# Side-chain substitutions in a minibinder against bacterial NADH pyrophosphatase

The surface that this minibinder covered on bacterial NADH pyrophosphatase ran from a cysteine-rich loop, across strands bearing aromatic and aliphatic side chains, to a patch of acidic residues. The binder, 63 residues long, laid its first helix over the loop and strands, extended its N-terminal loop toward the acidic patch, and touched the target more sparingly with its second helix.

Target sequence: MLSQFHPQRVCKYCPRCGSAQYNPHSSKSQKCDECGFVFYTNAAGAVAAIITNTKGEILLTTRAFEPGKGLLDLPGGFIDPGESVEQALHREISEELNIQIVSAQYFGSFPNEYVYGGILYYTIDLVYECTIADMSTIQAADDVSGFGFYKPSVEIIEQIGLHSIKKIIAAYCEKYNQL

Starting binder sequence: RRFSMQKGPFRQMQMIQLQGLRRQFLRLKRAGEDTSEFLAAFRAVARYLEPEGMEILRRAQAQ

Folding the sequences together gives this model.
Amino acid sequence: MLSQFHPQRVCKYCPRCGSAQYNPHSSKSQKCDECGFVFYTNAAGAVAAIITNTKGEILLTTRAFEPGKGLLDLPGGFIDPGESVEQALHREISEELNIQIVSAQYFGSFPNEYVYGGILYYTIDLVYECTIADMSTIQAADDVSGFGFYKPSVEIIEQIGLHSIKKIIAAYCEKYNQL
Amino acid sequence: RRFSMQKGPFRQMQMIQLQGLRRQFLRLKRAGEDTSEFLAAFRAVARYLEPEGMEILRRAQAQ
Repeated sequence: MLSQFHPQRVCKYCPRCGSAQYNPHSSKSQKCDECGFVFYTNAAGAVAAIITNTKGEILLTTRAFEPGKGLLDLPGGFIDPGESVEQALHREISEELNIQIVSAQYFGSFPNEYVYGGILYYTIDLVYECTIADMSTIQAADDVSGFGFYKPSVEIIEQIGLHSIKKIIAAYCEKYNQL
Repeated sequence: RRFSMQKGPFRQMQMIQLQGLRRQFLRLKRAGEDTSEFLAAFRAVARYLEPEGMEILRRAQAQ
């Protein structure tokens, strides 16, 4: 049932005392039977922005790093501690594309899983349709090597690097009858 | 960036794993037990957390 990469299968030693008596406590927690430390595995919050031009094409970025280097992605990223969704959207879009969000409309939420460094991570992608003040300043930066506007197609969806982003694009297209 | 493996939640979980490995390494060392196989696992995780992770490993080996 649980992945071989699940934290409770991989993280075998208590981070507080080092004891190997660091055992599953529930399906999403571990407890140290020696010192009592408890750790909960939580889904990390992430934001993604759907930005369209006047032709209805979706802004997609090109990933600069693995996983999926060179493949298409939505702009966005993890919510930092203490941030609201709106703050994270503004920060990520400014960092990646040098543009400013004027408004954001909640589209939906999409759970996802990643394996990195031999550990499974859970995320929840919070997706917003965003309106941009001035597209003329757009410039790829940070973890983004390029960008473009794309009409959804099977070929474009196949160029998307992450399964969660494929689901988001498919859901958007279904809502607006664009495939 | 959501998928930057050296930032955000991915780094936090790797650090938690690293601290468990570090403390167990010190327990083995203090008990006079062989640490060579364990050190390989410790080093592998430390590399995901450069430069801080490798410094943590170096300090643990010096204790």

All structures and outcomes described here were predicted by a structural model and remain unverified by experiment. Each variant was made from the running best, initially the starting design, and compared with it.

## R2V

The modelled interface was essentially unchanged by R2V. In the binder's N-terminal loop, arginine had formed a salt bridge with target D73 and rested against G76, whereas valine only grazed target G77, F78 and Y114. The salt bridge apparently contributed little overall. The starting design remained the running best.

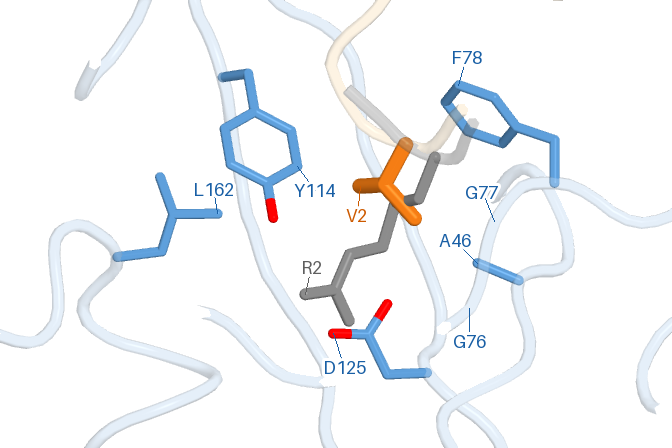
Binder R2V near target G76, G77, F78 and Y114, with the old side chain gray, the new one orange and target residues blue. In every panel, a dashed line is a polar contact in that particular model; the text follows the consensus of the predictions, so the two can differ.

## Q17L

With Q17L, in the first helix, the modelled interface improved. Glutamine had lain against target C11 and I119; leucine kept both and also reached V10. These neighbours are largely nonpolar, so a hydrocarbon side chain probably suited them better than an amide, which gives up hydrogen bonds to water when buried. The substitution was carried forward.

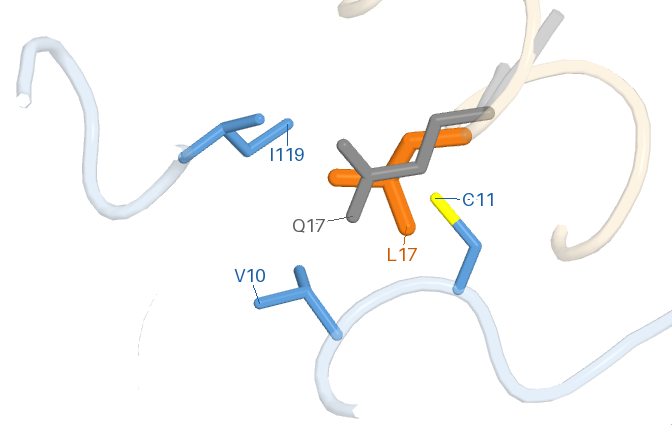
Binder Q17L beside target V10, C11 and I119.

## Q19L

The same exchange two positions along, Q19L, made the modelled interface deteriorate. Glutamine had rested on target P15, and the leucine variant could not be placed reliably. That contact alone did not explain the result, since leucine can also pack against proline. The binder kept Q19.

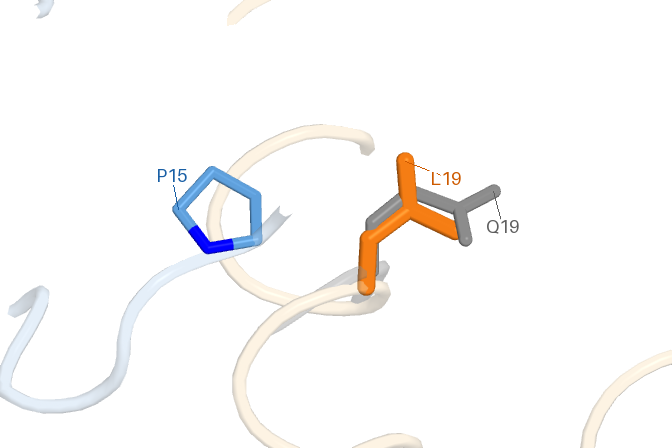
Binder Q19L next to target P15.

## I16E

The modelled interface deteriorated sharply with I16E. Isoleucine in the first helix had packed against target P15 and F39, while the glutamate variant had no dependable placement. A likely cause was the cost of pressing a charged group against nonpolar rings. Isoleucine was retained.

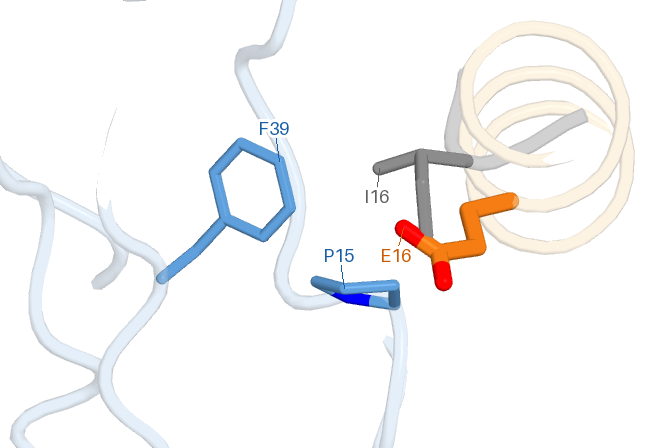
Binder I16E with target P15 and F39.

## M5L

M5L left the modelled interface much as it was. Methionine and leucine at this loop position both touched target P67 and Y116, and binder F3 gained a contact with target P67. Either hydrophobic side chain seemed adequate, and the running best kept methionine.

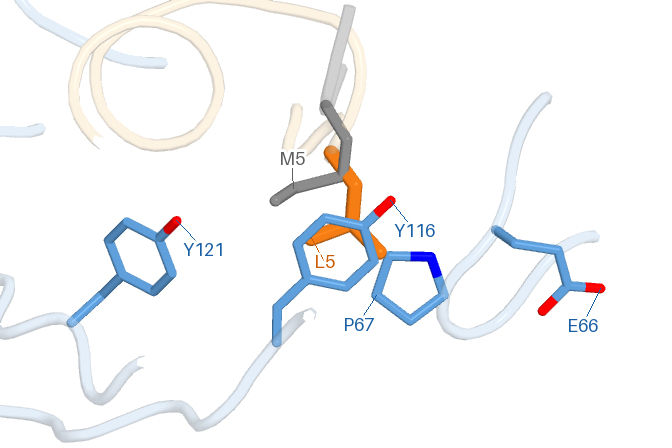
Binder M5L near target E66, P67, Y116 and Y121.

## Q24R

Q24R improved the modelled interface. In the running best, this first-helix glutamine had leaned on target Y13. Arginine preserved that contact, packed against target G18 and formed a hydrogen bond to its backbone. Its greater length plausibly let it lie along the tyrosine while offering a donor to the loop's carbonyl oxygen. This variant, which also carried Q17L, became the running best.

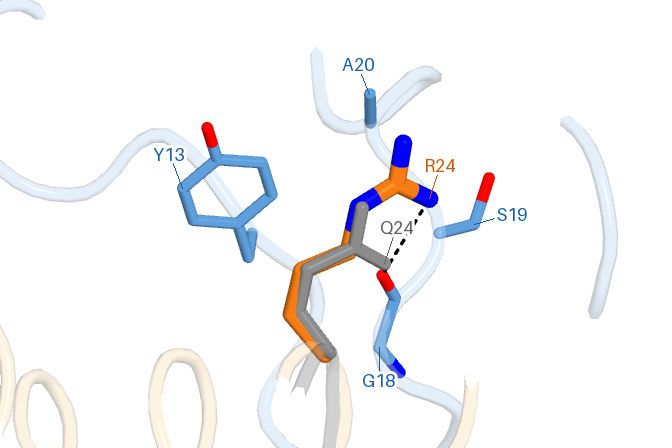
Binder Q24R beside target Y13, G18, S19 and A20.

## R23D

A large deterioration of the modelled interface followed R23D. From the first helix, arginine had hydrogen-bonded to the backbone of target P15 and R16 and lain against R16 and C17. No reliable arrangement emerged for aspartate. The result could have reflected either the lost contacts or the introduction of a carboxylate near backbone oxygens; this variant alone could not separate the two. It was set aside.

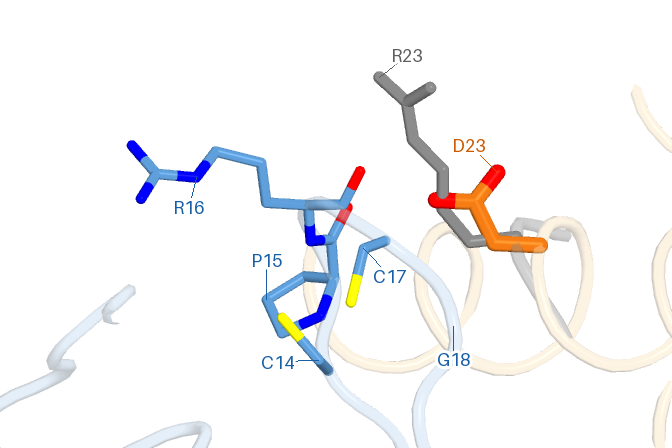
Binder R23D against the target loop from C14 to G18.

## G20V

With G20V, the modelled interface deteriorated severely. This first-helix glycine had only brushed target Y13, C14, P15 and G18, and the valine variant could not be positioned with confidence. Glycine probably let the helix approach the loop closely, leaving no room for a branched side chain. The binder kept G20.

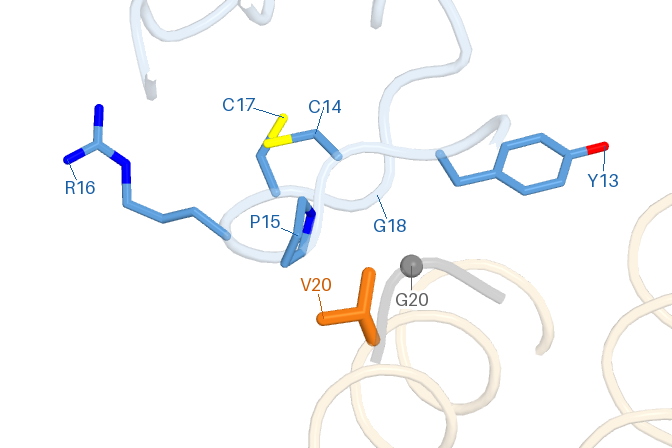
Binder G20V facing target residues Y13 through G18.

## R27F

The modelled interface deteriorated when R27F was introduced into the first helix. Arginine had formed a salt bridge with target E34, hydrogen-bonded to the backbone of C17 and touched G18. Phenylalanine made no persistent contact, and binder R24 lost its packing and hydrogen bond with target G18. New contacts from binder R1 to target E95 and binder M5 to target P67 apparently did not compensate. The site seemed to favor a charged donor over an aromatic ring, and R27 stayed.

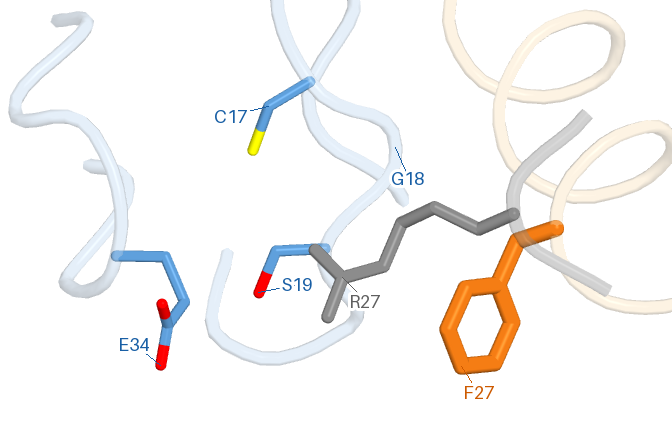
Binder R27F near target C17, G18, S19 and E34.

## Y48K

Y48K, in the second helix, made no appreciable difference to the modelled interface. Tyrosine had covered target Y116 and G117, whereas lysine scarcely reached G117. This packing therefore appeared dispensable, although the running best retained tyrosine.

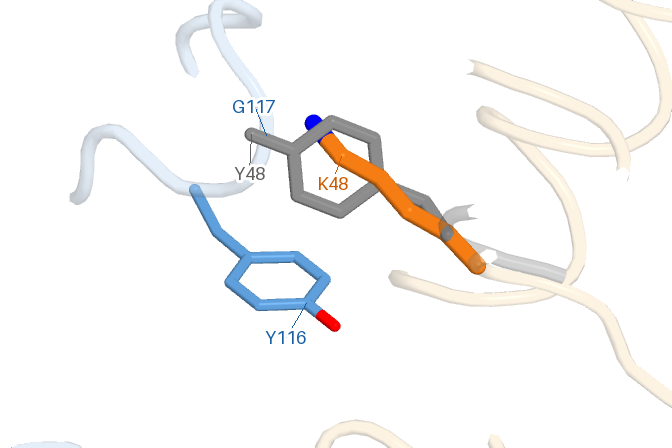
Binder Y48K beside target Y116 and G117.

## F3R

The modelled interface held steady with F3R. The binder's loop phenylalanine had packed among target P67, F78, Y114 and L162. Arginine instead lay against target G76 and G77, formed a salt bridge with D73 and hydrogen-bonded to the G76 backbone, while its own backbone bonded to target D143. It also came near the like charge of target R63. The polar gains may have balanced that repulsion and the lost hydrophobic packing. The substitution was not adopted.

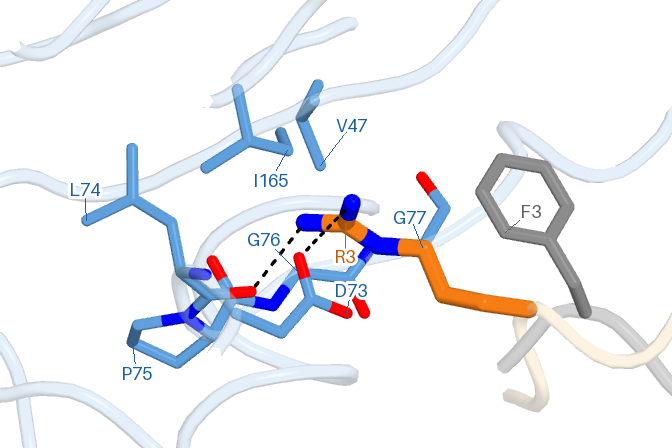
Binder F3R near target D73, L74, P75, G76 and G77.

## F38V

F38V brought an improvement in the modelled interface. Both phenylalanine and valine at this second-helix position packed against target Y13, so the contacts did not explain the gain. Valine joined L17 and R24 in the binder's running best.

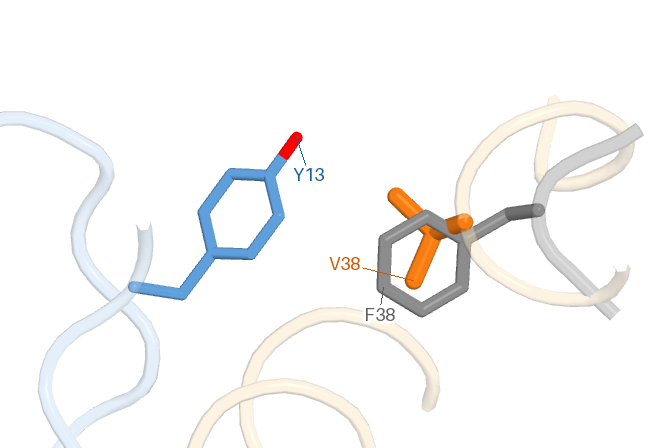
Binder F38V next to target Y13.

## R23A

After R23A, the modelled interface was about as good as before. Arginine had packed against target R16 and C17 and hydrogen-bonded to the R16 backbone. Alanine only skimmed that loop, and binder I16 lost its contact with target P15. Since these losses were tolerated, the earlier R23D result probably arose from adding aspartate more than from removing arginine. The running best kept R23.

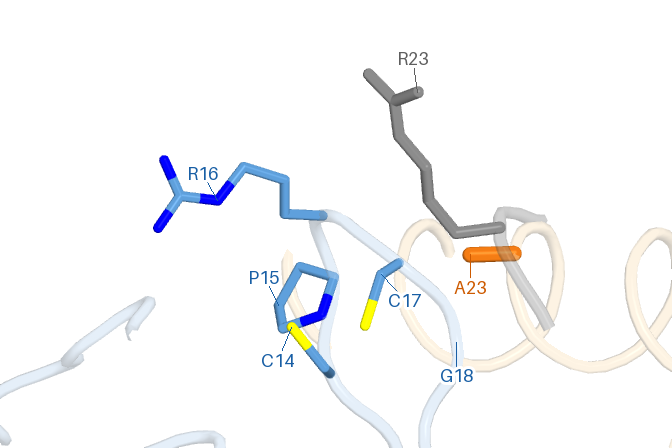
Binder R23A alongside target C14, P15, R16, C17 and G18.

## F10V

The modelled interface neither improved nor deteriorated noticeably with F10V. In the first helix, phenylalanine had contacted target F78, Y121 and T123; valine contacted target F78, Y116 and Y121. The hydrogen bond from the binder's backbone to target Y121 survived. A smaller hydrophobic group seemed sufficient, but it was not carried forward.

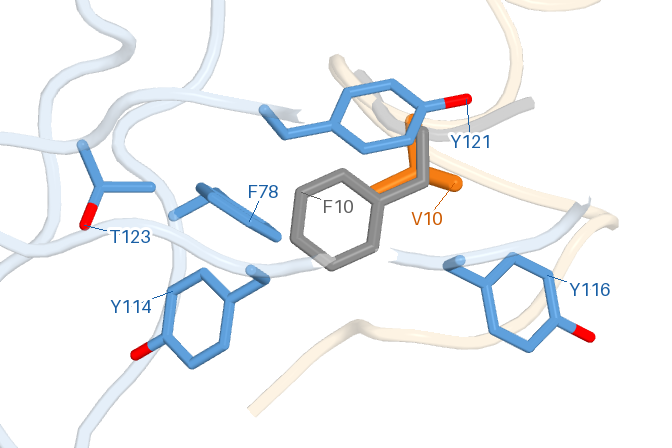
Binder F10V among target F78, Y114, Y116, Y121 and T123.

## L17M

L17M had little effect on the modelled interface. Methionine touched target C11 and I119, as leucine did in the running best, although the backbone of binder R1 lost a hydrogen bond to target D143. Together with Q17L, this suggested that nonpolar character mattered more here than exact shape. Leucine remained.

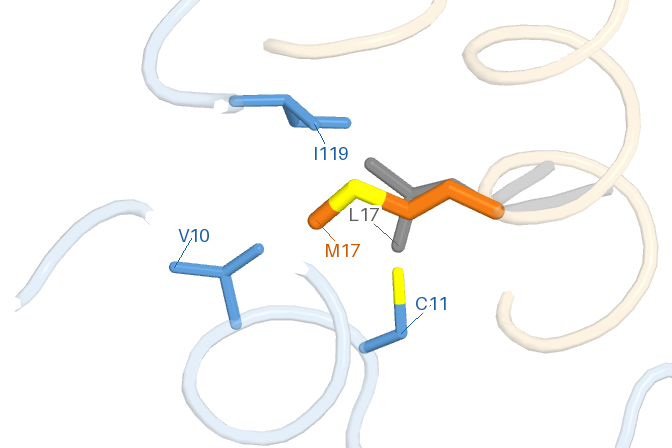
Binder L17M with target V10, C11 and I119.

## R2Y

The modelled interface stayed roughly level with R2Y. In the running best, arginine had packed against target A46 and D125 and formed salt bridges with D73 and D125. Tyrosine lay against target Y114 and L162 instead, while binder R1 gained contacts with target G76 and G77. As with R2V, the charge seemed optional, and the running best was unchanged.

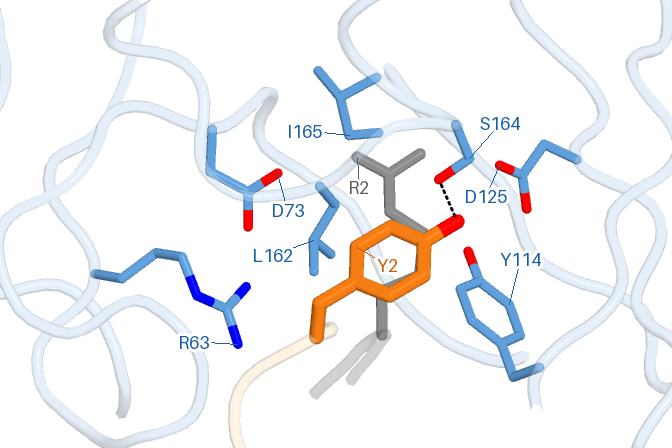
Binder R2Y near target D73, Y114, D125 and L162.

## The design with Q17L, Q24R and F38V

The best design overall combined Q17L, Q24R and F38V. Its modelled interface was greatly improved over the start and was predicted with confidence.

Final binder sequence: RRFSMQKGPFRQMQMILLQGLRRRFLRLKRAGEDTSEVLAAFRAVARYLEPEGMEILRRAQAQ

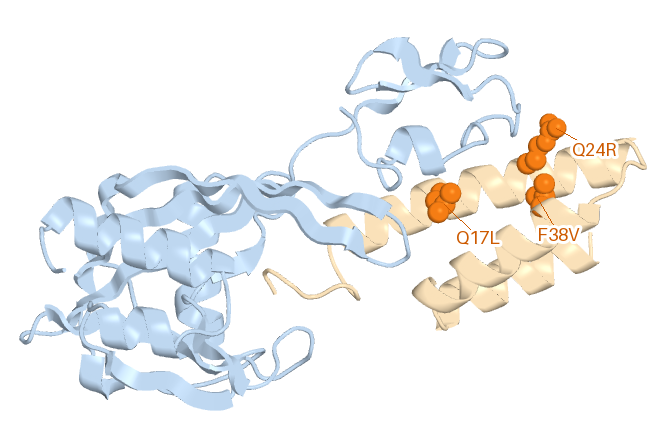
The whole final complex, with the target pale blue, the binder pale orange and the side chains that differ from the start as orange spheres.

## What the predictions favored

The predictions favored a first helix with a nonpolar face: isoleucine at binder position 16 against target P15 and F39, and leucine or methionine at 17 against target C11 and I119. Phenylalanine and valine both served at binder position 10. Binder P9, M13, Q14 and L21 also made contacts, but their importance was untested.

Along the target's cysteine-rich loop, the preferred binder had glutamine at 19, glycine at 20, arginine at 24 to reach the target G18 backbone, and arginine at 27 to pair with target E34. In the second helix, valine was favored over phenylalanine at 38, beside target Y13. Binder positions 2, 3, 5 and 48 tolerated the substitutions tried, and 23 accepted alanine.

The predictions weighed most heavily against an acidic side chain at binder position 16 or 23 and added bulk at 20, and less heavily against leucine at 19 or phenylalanine at 27.